The target is a putative plasmid maintenance system antidote protein of the XRE family, from Thiocapsa.

Target sequence: MPIRDIAPVHPGEHLSEFLNELGIDPERAAADLRIPARRLDAVLAGAQGISADMALRLGRYFGTTPAFWMSLQSKYDLEQASDALSDEMNRIARVG

Starting minibinder sequence: SDDLRRQVAYFVDLFKDMFGDGGDAGPGERRAAFDAAAYDEFMALLQRLRRSPSRREAEAVLDELEAFFVRHDARALLILTRVARRQIRR

Modelled complex:
């Protein structure tokens, strides 16, 4: 049985799926979003997360709430941190 | 099955987050795609998805969600449904 290799889903994976479903290539998307292509590429590659600025742009572009994109980032960050801190979390006592 | 439960909960939360108050408009505009009856149907489908005991049943609920989003012209939610189906299959 292989070890569990379910990595947290980076927000860029979801962004890539939206572009693919809409038939929009990344260069066009970057122009429409009014950002440098390299900035969009970094998010798509999983090298950068979604900032609040990016979430606002994506919400407007795709017709979602900006909160949706921020939630993708939050879920990713929490999963990554949880994987790294699992033993340490058991050592933190609840206040009170 | 633990992986399925985790995947399902993840997407249920994302569906709720994307629906969110889809606009800041008052009643009648905050659901560009949904009125109160549609919202109730949406939440019932999400509850069924959350309770799905198998991948086959989760996919069946996703099919109903897809049809629902098509009827309501909820394009972003439709895309999320297709993403969820692909991840649950693999």
């Amino acid at each position: 049985m292989p070890i569990r290799d379910i990595a947290p889903v980076h927000p860029g994976e979801h962004l890539s799926e939206f572009l693919n479903e809409l038939g929009i290539d990344p260069e066009r998307a970057a122009a429409d979003l009014r950002i440098p292509a390299r900035r969009l590429d970094a998010v798509l590659a999983g090298a950068q997360g979604i900032s609040a600025d990016m979430a606002l742009r994506l919400g407007r572009y795709f017709g979602t709430t900006p909160a949706f994109w921020m939630s993708l980032q939050s879920k990713y960050d929490l999963e990554q941190a949880s994987d790294a801190l699992s033993d340490e979390m058991n050592r933190i006592a609840r206040v009170g | 099955s633990d992986d399925l439960r985790r995947q399902v909960a993840y997407f249920v939360d994302l569906f709720k987050d994307m629906f969110g108050d889809g606009g800041d408009a008052g009643p009648g505009e905050r659901r560009a795609a949904f009125d109160a009856a549609a919202y109730d149907e949406f939440m019932a489908l999400l509850q069924r998805l959350r309770r799905s005991p198998s991948r086959r049943e989760a996919e069946a609920v996703l099919d109903e969600l897809e049809a629902f989003f098509v009827r309501h012209d909820a394009r972003a939610l439709l895309i999320l449904t297709r993403v969820a189906r692909r991840q649950i299959r693999r």

All structures and outcomes here are computed predictions, not measurements, and real binding may differ.

The variant L14I+V83L+R86Y comes out far behind the starting design, the initial reference, in the prediction. In the reference, binder Leu14 rests against target Phe68, Leu72 and Lys75, Val83 lies against target Glu17, and Arg86 forms salt bridges with target Glu17 and Glu21. The variant cannot be placed reliably on the target. Tyrosine lacks the charge for those bridges and isoleucine branches closer to the backbone than leucine, so either could contribute.

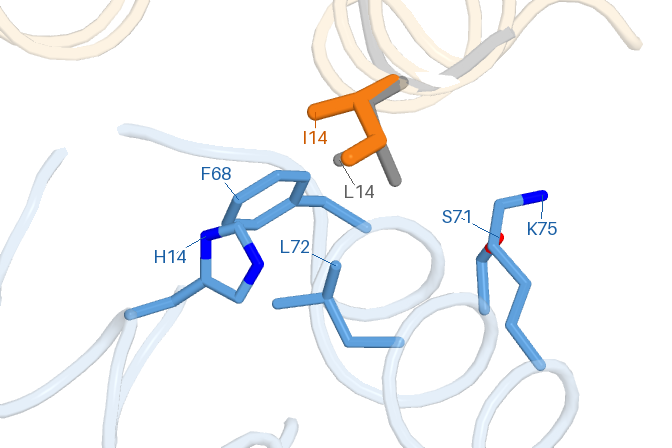
L14I near target His14, Phe68, Leu72 and Lys75, with the old side chain gray, the new one orange and target residues blue. In every panel, a dashed line is a polar contact in that particular model; only those that persist from model to model count as bonds in the text.

F19Y+R31Q+A76P+V83I comes out ahead in the prediction and becomes the reference. In binder helix 4, Pro76 settles against target Thr64, which alanine only grazed, and Ile83 reaches target Phe18 while keeping the contact with Glu17. Binder Tyr19 and Gln31 make only marginal contact. Isoleucine's extra carbon plausibly improves the nonpolar fit, though no mutation is tested alone.

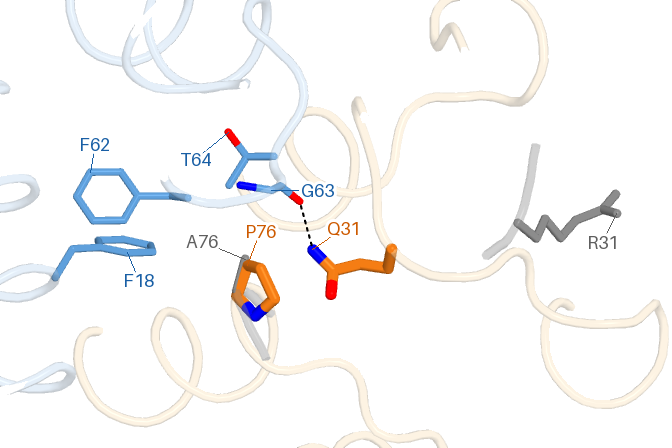
A76P and R31Q with target Phe18, Phe62, Gly63 and Thr64.

With R6H+D17L+R30E, the design falls behind the reference. Asp17 in binder helix 1 hydrogen-bonds to target Ser71 and has a backbone hydrogen bond with Thr65, whereas leucine merely leans on Ser71. Binder His6 gains a hydrogen bond to target Asp5 and Glu30 stays peripheral, but the binder shifts and its Asp13 loses a salt bridge to target Lys75. The polar contacts lost probably outweigh the gain.

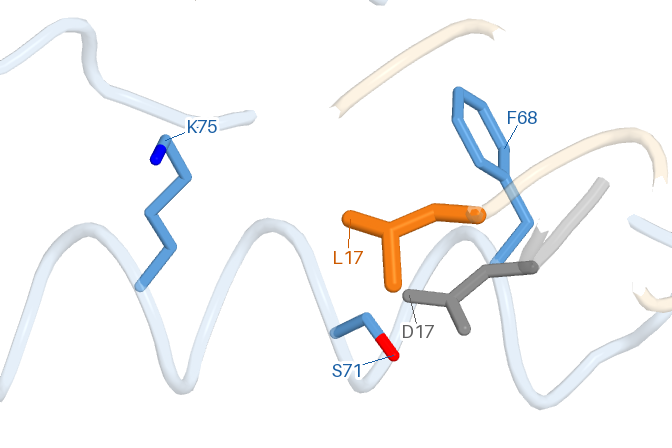
D17L beside target Phe68, Ser71 and Lys75.

The prediction puts E29D+D35S+Q87F ahead, and all three mutations carry forward. Near the end of binder helix 4, Phe87 lies against target Val9 and Glu13, where glutamine only brushed Val9 and His14. The aromatic ring may help by covering more of this edge of the site. In the binder loop, Asp29 meets target Arg60, while Ser35 stays off the interface.

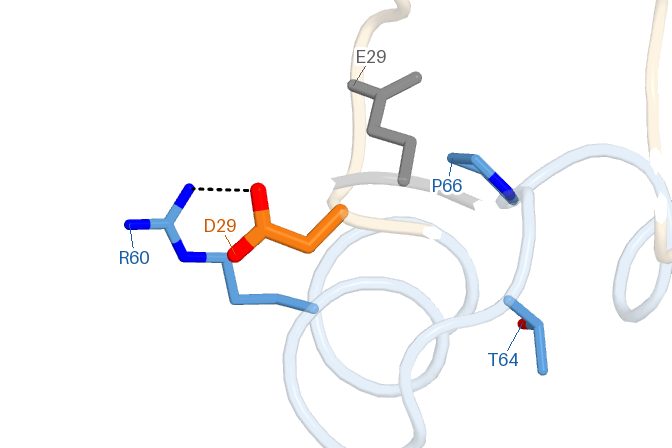
E29D with target Arg60, Thr64 and Pro66.

Y10M+G28E+D29T comes out behind. Tyr10 in binder helix 1 lies against target His14 and Lys75 and hydrogen-bonds to the histidine; methionine, with neither ring nor hydroxyl, keeps only Lys75. Binder Thr29 trades the contact with target Arg60 for a hydrogen bond between its backbone and that of target Thr65, and Glu28 scarcely reaches the arginine. Reduced coverage of target His14 is a possible cost.

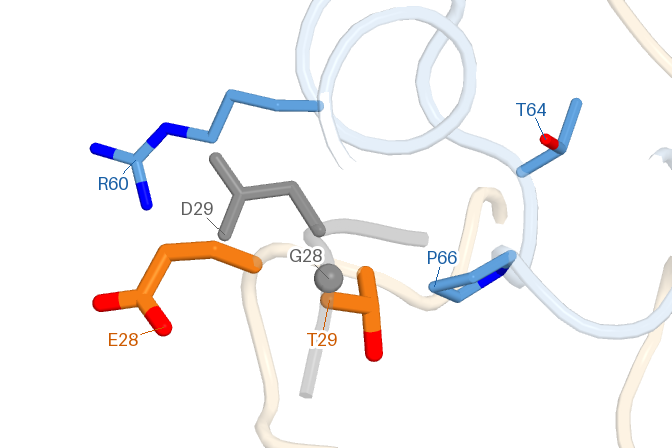
D29T and G28E near target Arg60, Thr64 and Pro66.

R6M+R30I+R82F+R90K lands far behind in the prediction. Arg82 in binder helix 4 gives up its salt bridge to target Glu21, and the phenylalanine sits against target Glu17 and Phe18 instead. The binder shifts, with its Tyr10 and Phe11 leaving target His14. Binder Ile30 meets target Gly63, while Met6 and Lys90 have no lasting contact. The lost charge pair may help hold the binder in register.

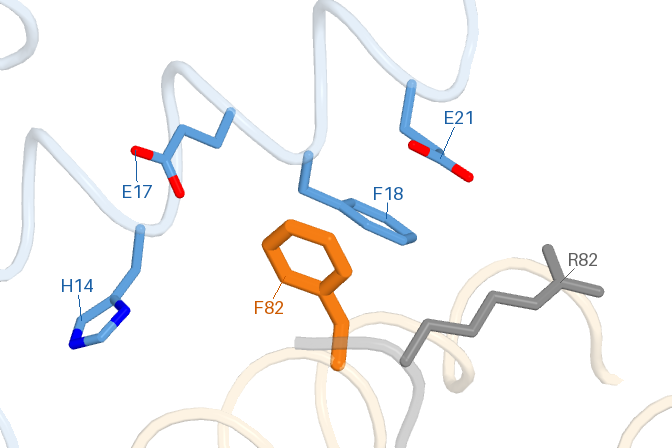
R82F among target His14, Glu17, Phe18 and Glu21.

D3A+G26P+D29E+P76A comes out about level with the reference, which is kept. Binder Ala3 removes a negative charge close to target Asp5, and Pro26 stays off the interface. Meanwhile, binder Glu29 and Ala76 loosen the contacts with target Arg60 and Thr64, respectively. These effects may cancel or all be small; either way, binder Asp29 and Pro76 do not look indispensable.

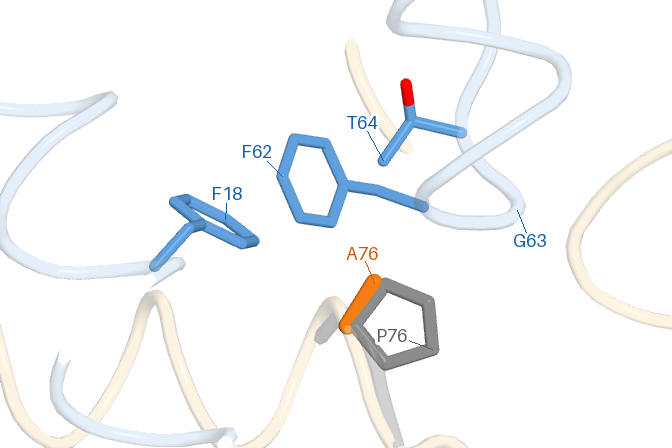
P76A beside target Phe18, Phe62, Gly63 and Thr64.

The prediction places L14F+P27E+I79M+R82Y far behind. It yields no dependable arrangement of the complex, so only the old contacts offer clues. Binder Leu14 and Ile79 occupy largely nonpolar patches, around target Phe68 and Leu72 and around Phe18 and Leu22, where different shapes may fit poorly. Tyrosine also cannot replace the salt bridge from binder Arg82 to target Glu21. Binder Pro27 has no stable contact to lose.

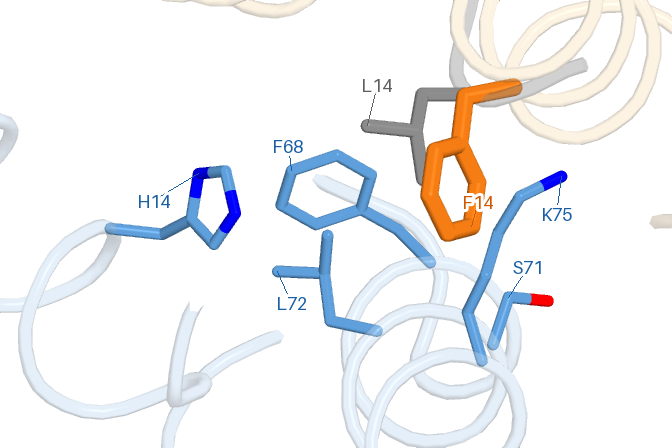
L14F with target His14, Phe68, Leu72 and Lys75.

D13L+R82S+R86K+R90Y also comes out far behind. In the reference, binder Asp13 pairs with target Lys75, Arg82 with target Glu21, and Arg86 with target Glu17 and Glu21, while Arg90 is marginal. Of the replacements, only lysine keeps a charge. The variant's position on the target is uncertain, but weakened charge complementarity on both binder helices is a reasonable explanation.

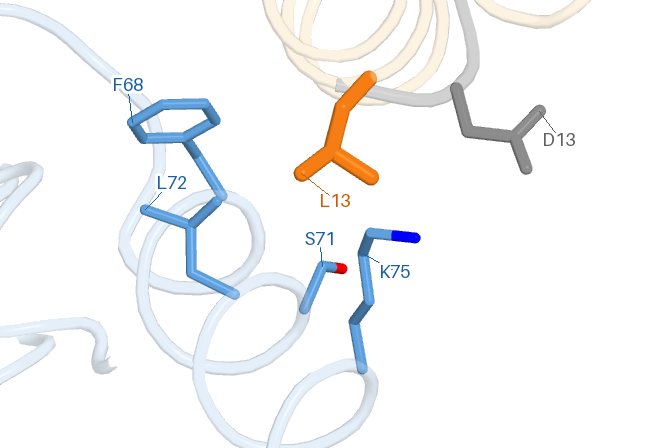
D13L near target Phe68, Ser71, Leu72 and Lys75.

F11Y+V70E+L78A moves ahead in the prediction and becomes the reference. Tyr11 in binder helix 1 keeps phenylalanine's contact with target His14 and adds a hydrogen bond to it, as binder Tyr10 loses its own. Binder Phe87 now meets that histidine too. Tyrosine seems well suited to a partner that is both aromatic and polar, although binder Glu70 and Ala78, neither in regular contact with the target, could contribute indirectly.

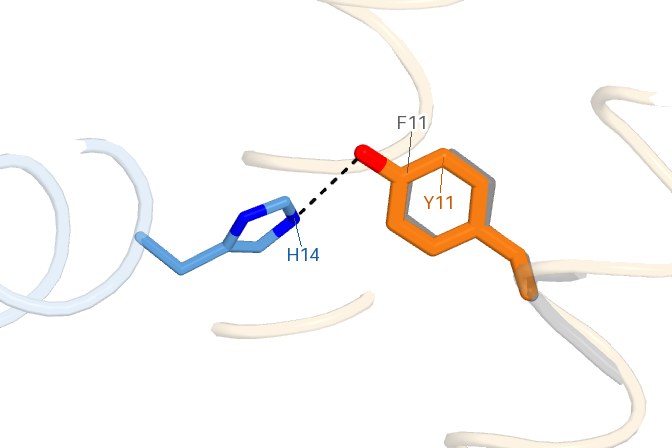
F11Y next to target His14.

With D3G+Y11W+L14V+R30M, the design drops far behind. Binder Trp11 still touches target His14 but loses the hydrogen bond, and the shorter Val14 keeps target Leu72 and Lys75 without reaching Phe68 or Ser71. Binder Gly3 leaves target Ile6, and Met30 exchanges target Thr65 for Gly63. The salt bridge from binder Asp13 also disappears, suggesting that helix 1 is less well seated overall.

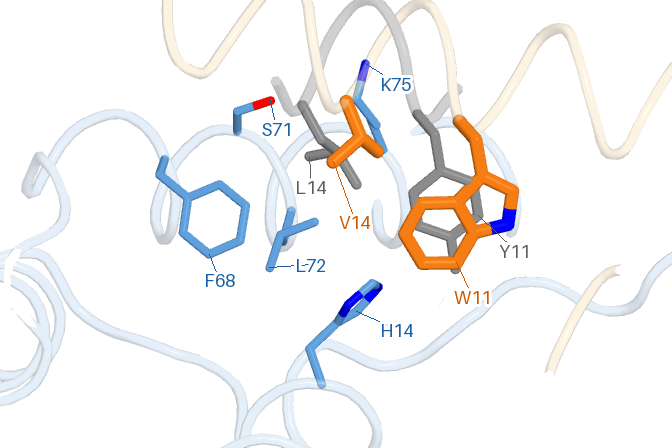
L14V and Y11W with target His14, Phe68, Leu72 and Lys75.

Q7H+Y11Q+R30A+R90K comes out far behind in the prediction. Binder Gln11 loses both the ring contact and the hydrogen bond with target His14, and Ala30 only skims target Thr64 and Thr65, against which arginine rested. Binder Lys90 preserves a salt bridge that Arg90 makes with target Glu13 in this reference, and His7 gains contact with target Ile6. Binder positions 11 and 30 are therefore the likelier causes.

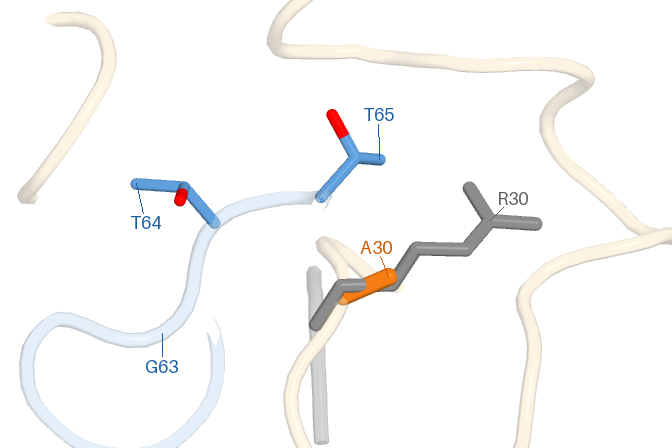
R30A beside target Gly63, Thr64 and Thr65.

Y10E+M18A+D24N falls behind the reference. Met18 in binder helix 1 spans target Phe18, Thr64 and Phe68, whereas alanine reaches only Phe68. Binder Glu10 gives up tyrosine's contacts with target His14 and Lys75 and puts a negative charge near target Glu79; Asn24 remains peripheral. An underfilled nonpolar patch and charge repulsion could both count against this variant.

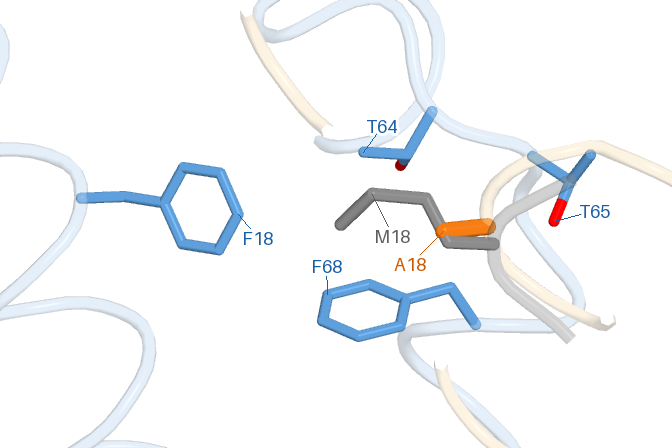
M18A among target Phe18, Thr64, Thr65 and Phe68.

The prediction leaves D17S+R30P+I83R far behind. Binder Ser17 loses aspartate's hydrogen bonds with target Thr65 and Ser71, and Pro30 contacts target Gly63 in place of Thr65. Binder Arg83 turns from target Glu17 and Phe18 toward His14 and Glu13, forming a salt bridge with the latter, while binder Tyr11 loses its hydrogen bond. The new charge pair apparently cannot make up for the disrupted packing and hydrogen bonding.

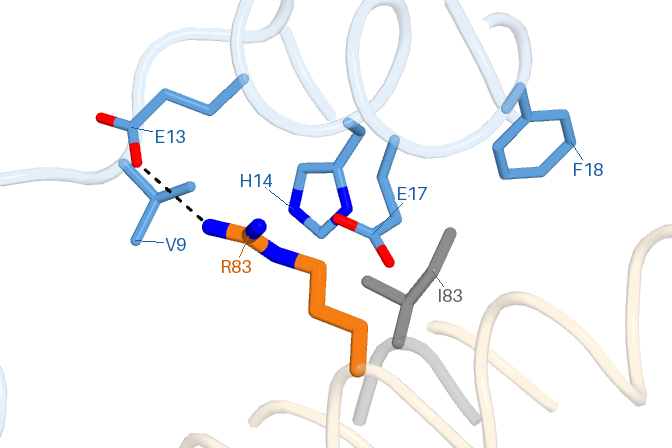
I83R with target Glu13, His14, Glu17 and Phe18.

D13E+L14F+L80V comes out far behind. Binder Phe14 touches the same target residues as leucine, and Val80 keeps target Phe68 while adding His14, yet the binder shifts. Its Asp17 takes over the salt bridge to target Lys75 from position 13 and loses its hydrogen bonds with target Thr65 and Ser71. The larger ring may displace helix 1, though its effect cannot be separated from the other mutations.

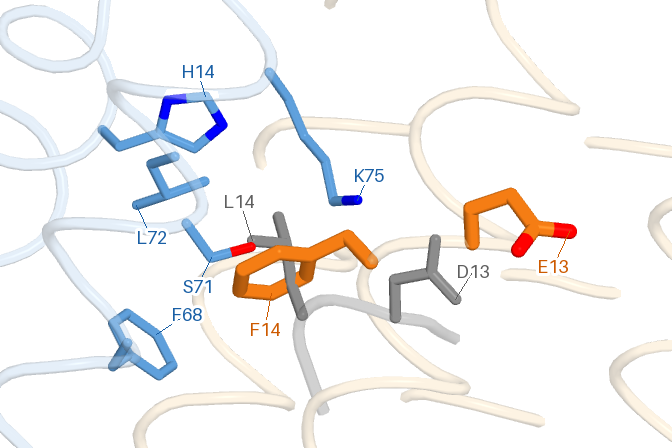
L14F and D13E near target Phe68, Ser71, Leu72 and Lys75.

For Y11E+R30I+P76F+R86H, the predicted result is far behind the reference. Binder Phe76 finds nonpolar contacts with target Phe18, Leu22 and Phe62. However, binder Glu11 hardly reaches target His14, His86 loses the salt bridges to target Glu17 and Glu21, and Ile30 moves from target Thr64 and Thr65 to Gly63. Any benefit from the new ring seems outweighed by these losses.

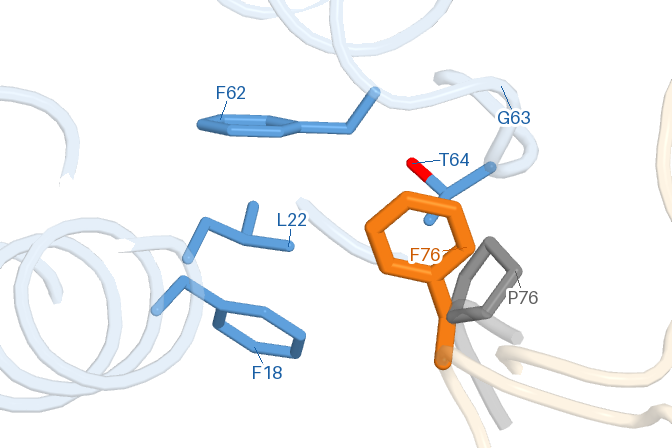
P76F beside target Phe18, Leu22, Phe62 and Thr64.

Y19P+L80F+R82Q comes out behind in the prediction. Binder Phe80 adds target His14 and Phe18 to leucine's contact with Phe68, but binder Met18 loses target Phe18 and Thr64. Crowding by the ring, or distortion of helix 1 by Pro19, might explain that exchange. Binder Gln82, being neutral, also forfeits the salt bridge to target Glu21.

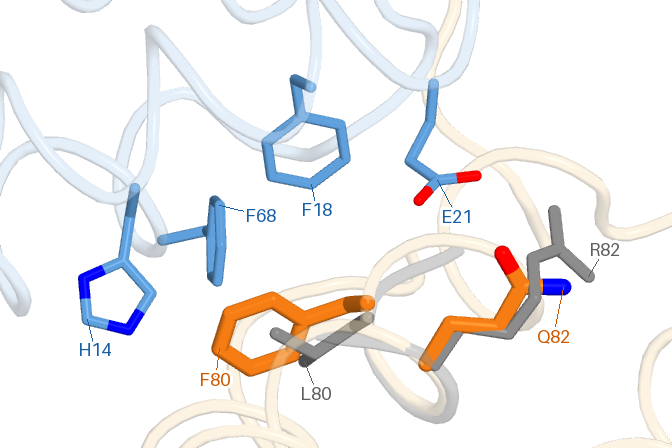
L80F and R82Q with target His14, Phe18, Glu21 and Phe68.

Y11P+L14P+I83L+F87K falls far behind. No trustworthy placement emerges for this variant. Proline lacks a backbone amide hydrogen, so two of them probably disrupt binder helix 1 where Tyr11 meets target His14 and Leu14 meets target Phe68 and Leu72. The mutations also replace binder Ile83, beside target Phe18, and the Phe87 ring that covers target Val9, Glu13 and His14.

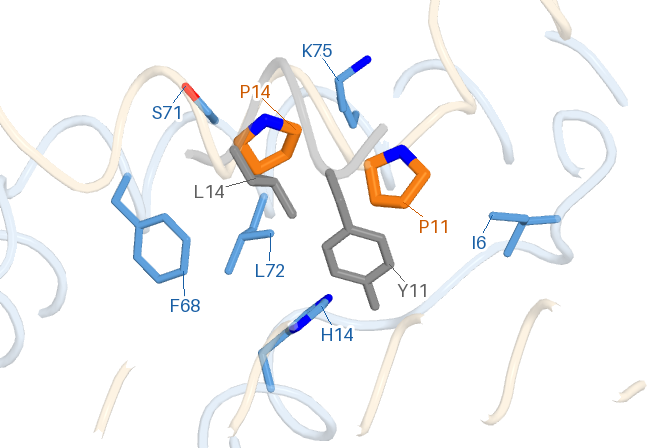
L14P and Y11P near target His14, Phe68, Leu72 and Lys75.

The best design overall carries F11Y+F19Y+E29D+R31Q+D35S+V70E+A76P+L78A+V83I+Q87F. It comes out far ahead of the start in the prediction, with a confidently modelled interface.

Final sequence: SDDLRRQVAYYVDLFKDMYGDGGDAGPGDRQAAFSAAAYDEFMALLQRLRRSPSRREAEAVLDELEAFFERHDARPLAILTRIARRFIRR

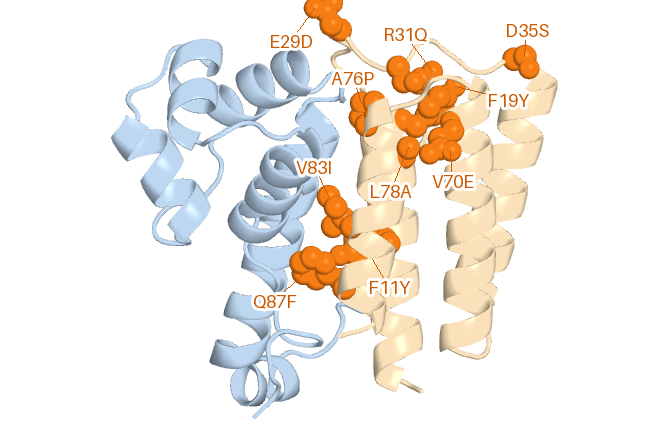
The whole final complex, with the target pale blue, the binder pale orange and side chains that differ from the start as orange spheres.

Against this target, the predictions favor a closely fitted nonpolar center supplied by binder helices 1 and 4. Binder Leu14, Met18, Ile79, Leu80 and Ile83 together cover target Phe18, Leu22, Phe68 and Leu72 with medium-sized hydrophobic side chains. Around target His14 the preference is for aromatic rings: binder Tyr10, Phe87 and a hydrogen-bonding Tyr11.

At the rim, the predictions favor complementary charges and hydrogen bonds. Binder Arg82 and Arg86 face the acidic patch of target Glu17 and Glu21, and a positive residue at binder position 90 pairs with target Glu13. Binder Asp13 pairs with target Lys75, while binder Asp17 bonds with target Thr65 and Ser71. In the binder loop, Arg30 rests on target Thr64 and Thr65. Binder positions 3, 29 and 76 appear more tolerant.

The predictions disfavor variants that reshape binder Leu14, shorten Met18, remove the rings at 10 or 11, neutralize the rim charges or put proline into helix 1. These mutations all come in combinations, so their individual costs are inferred, but new contacts elsewhere repeatedly fail to compensate for disturbing this arrangement.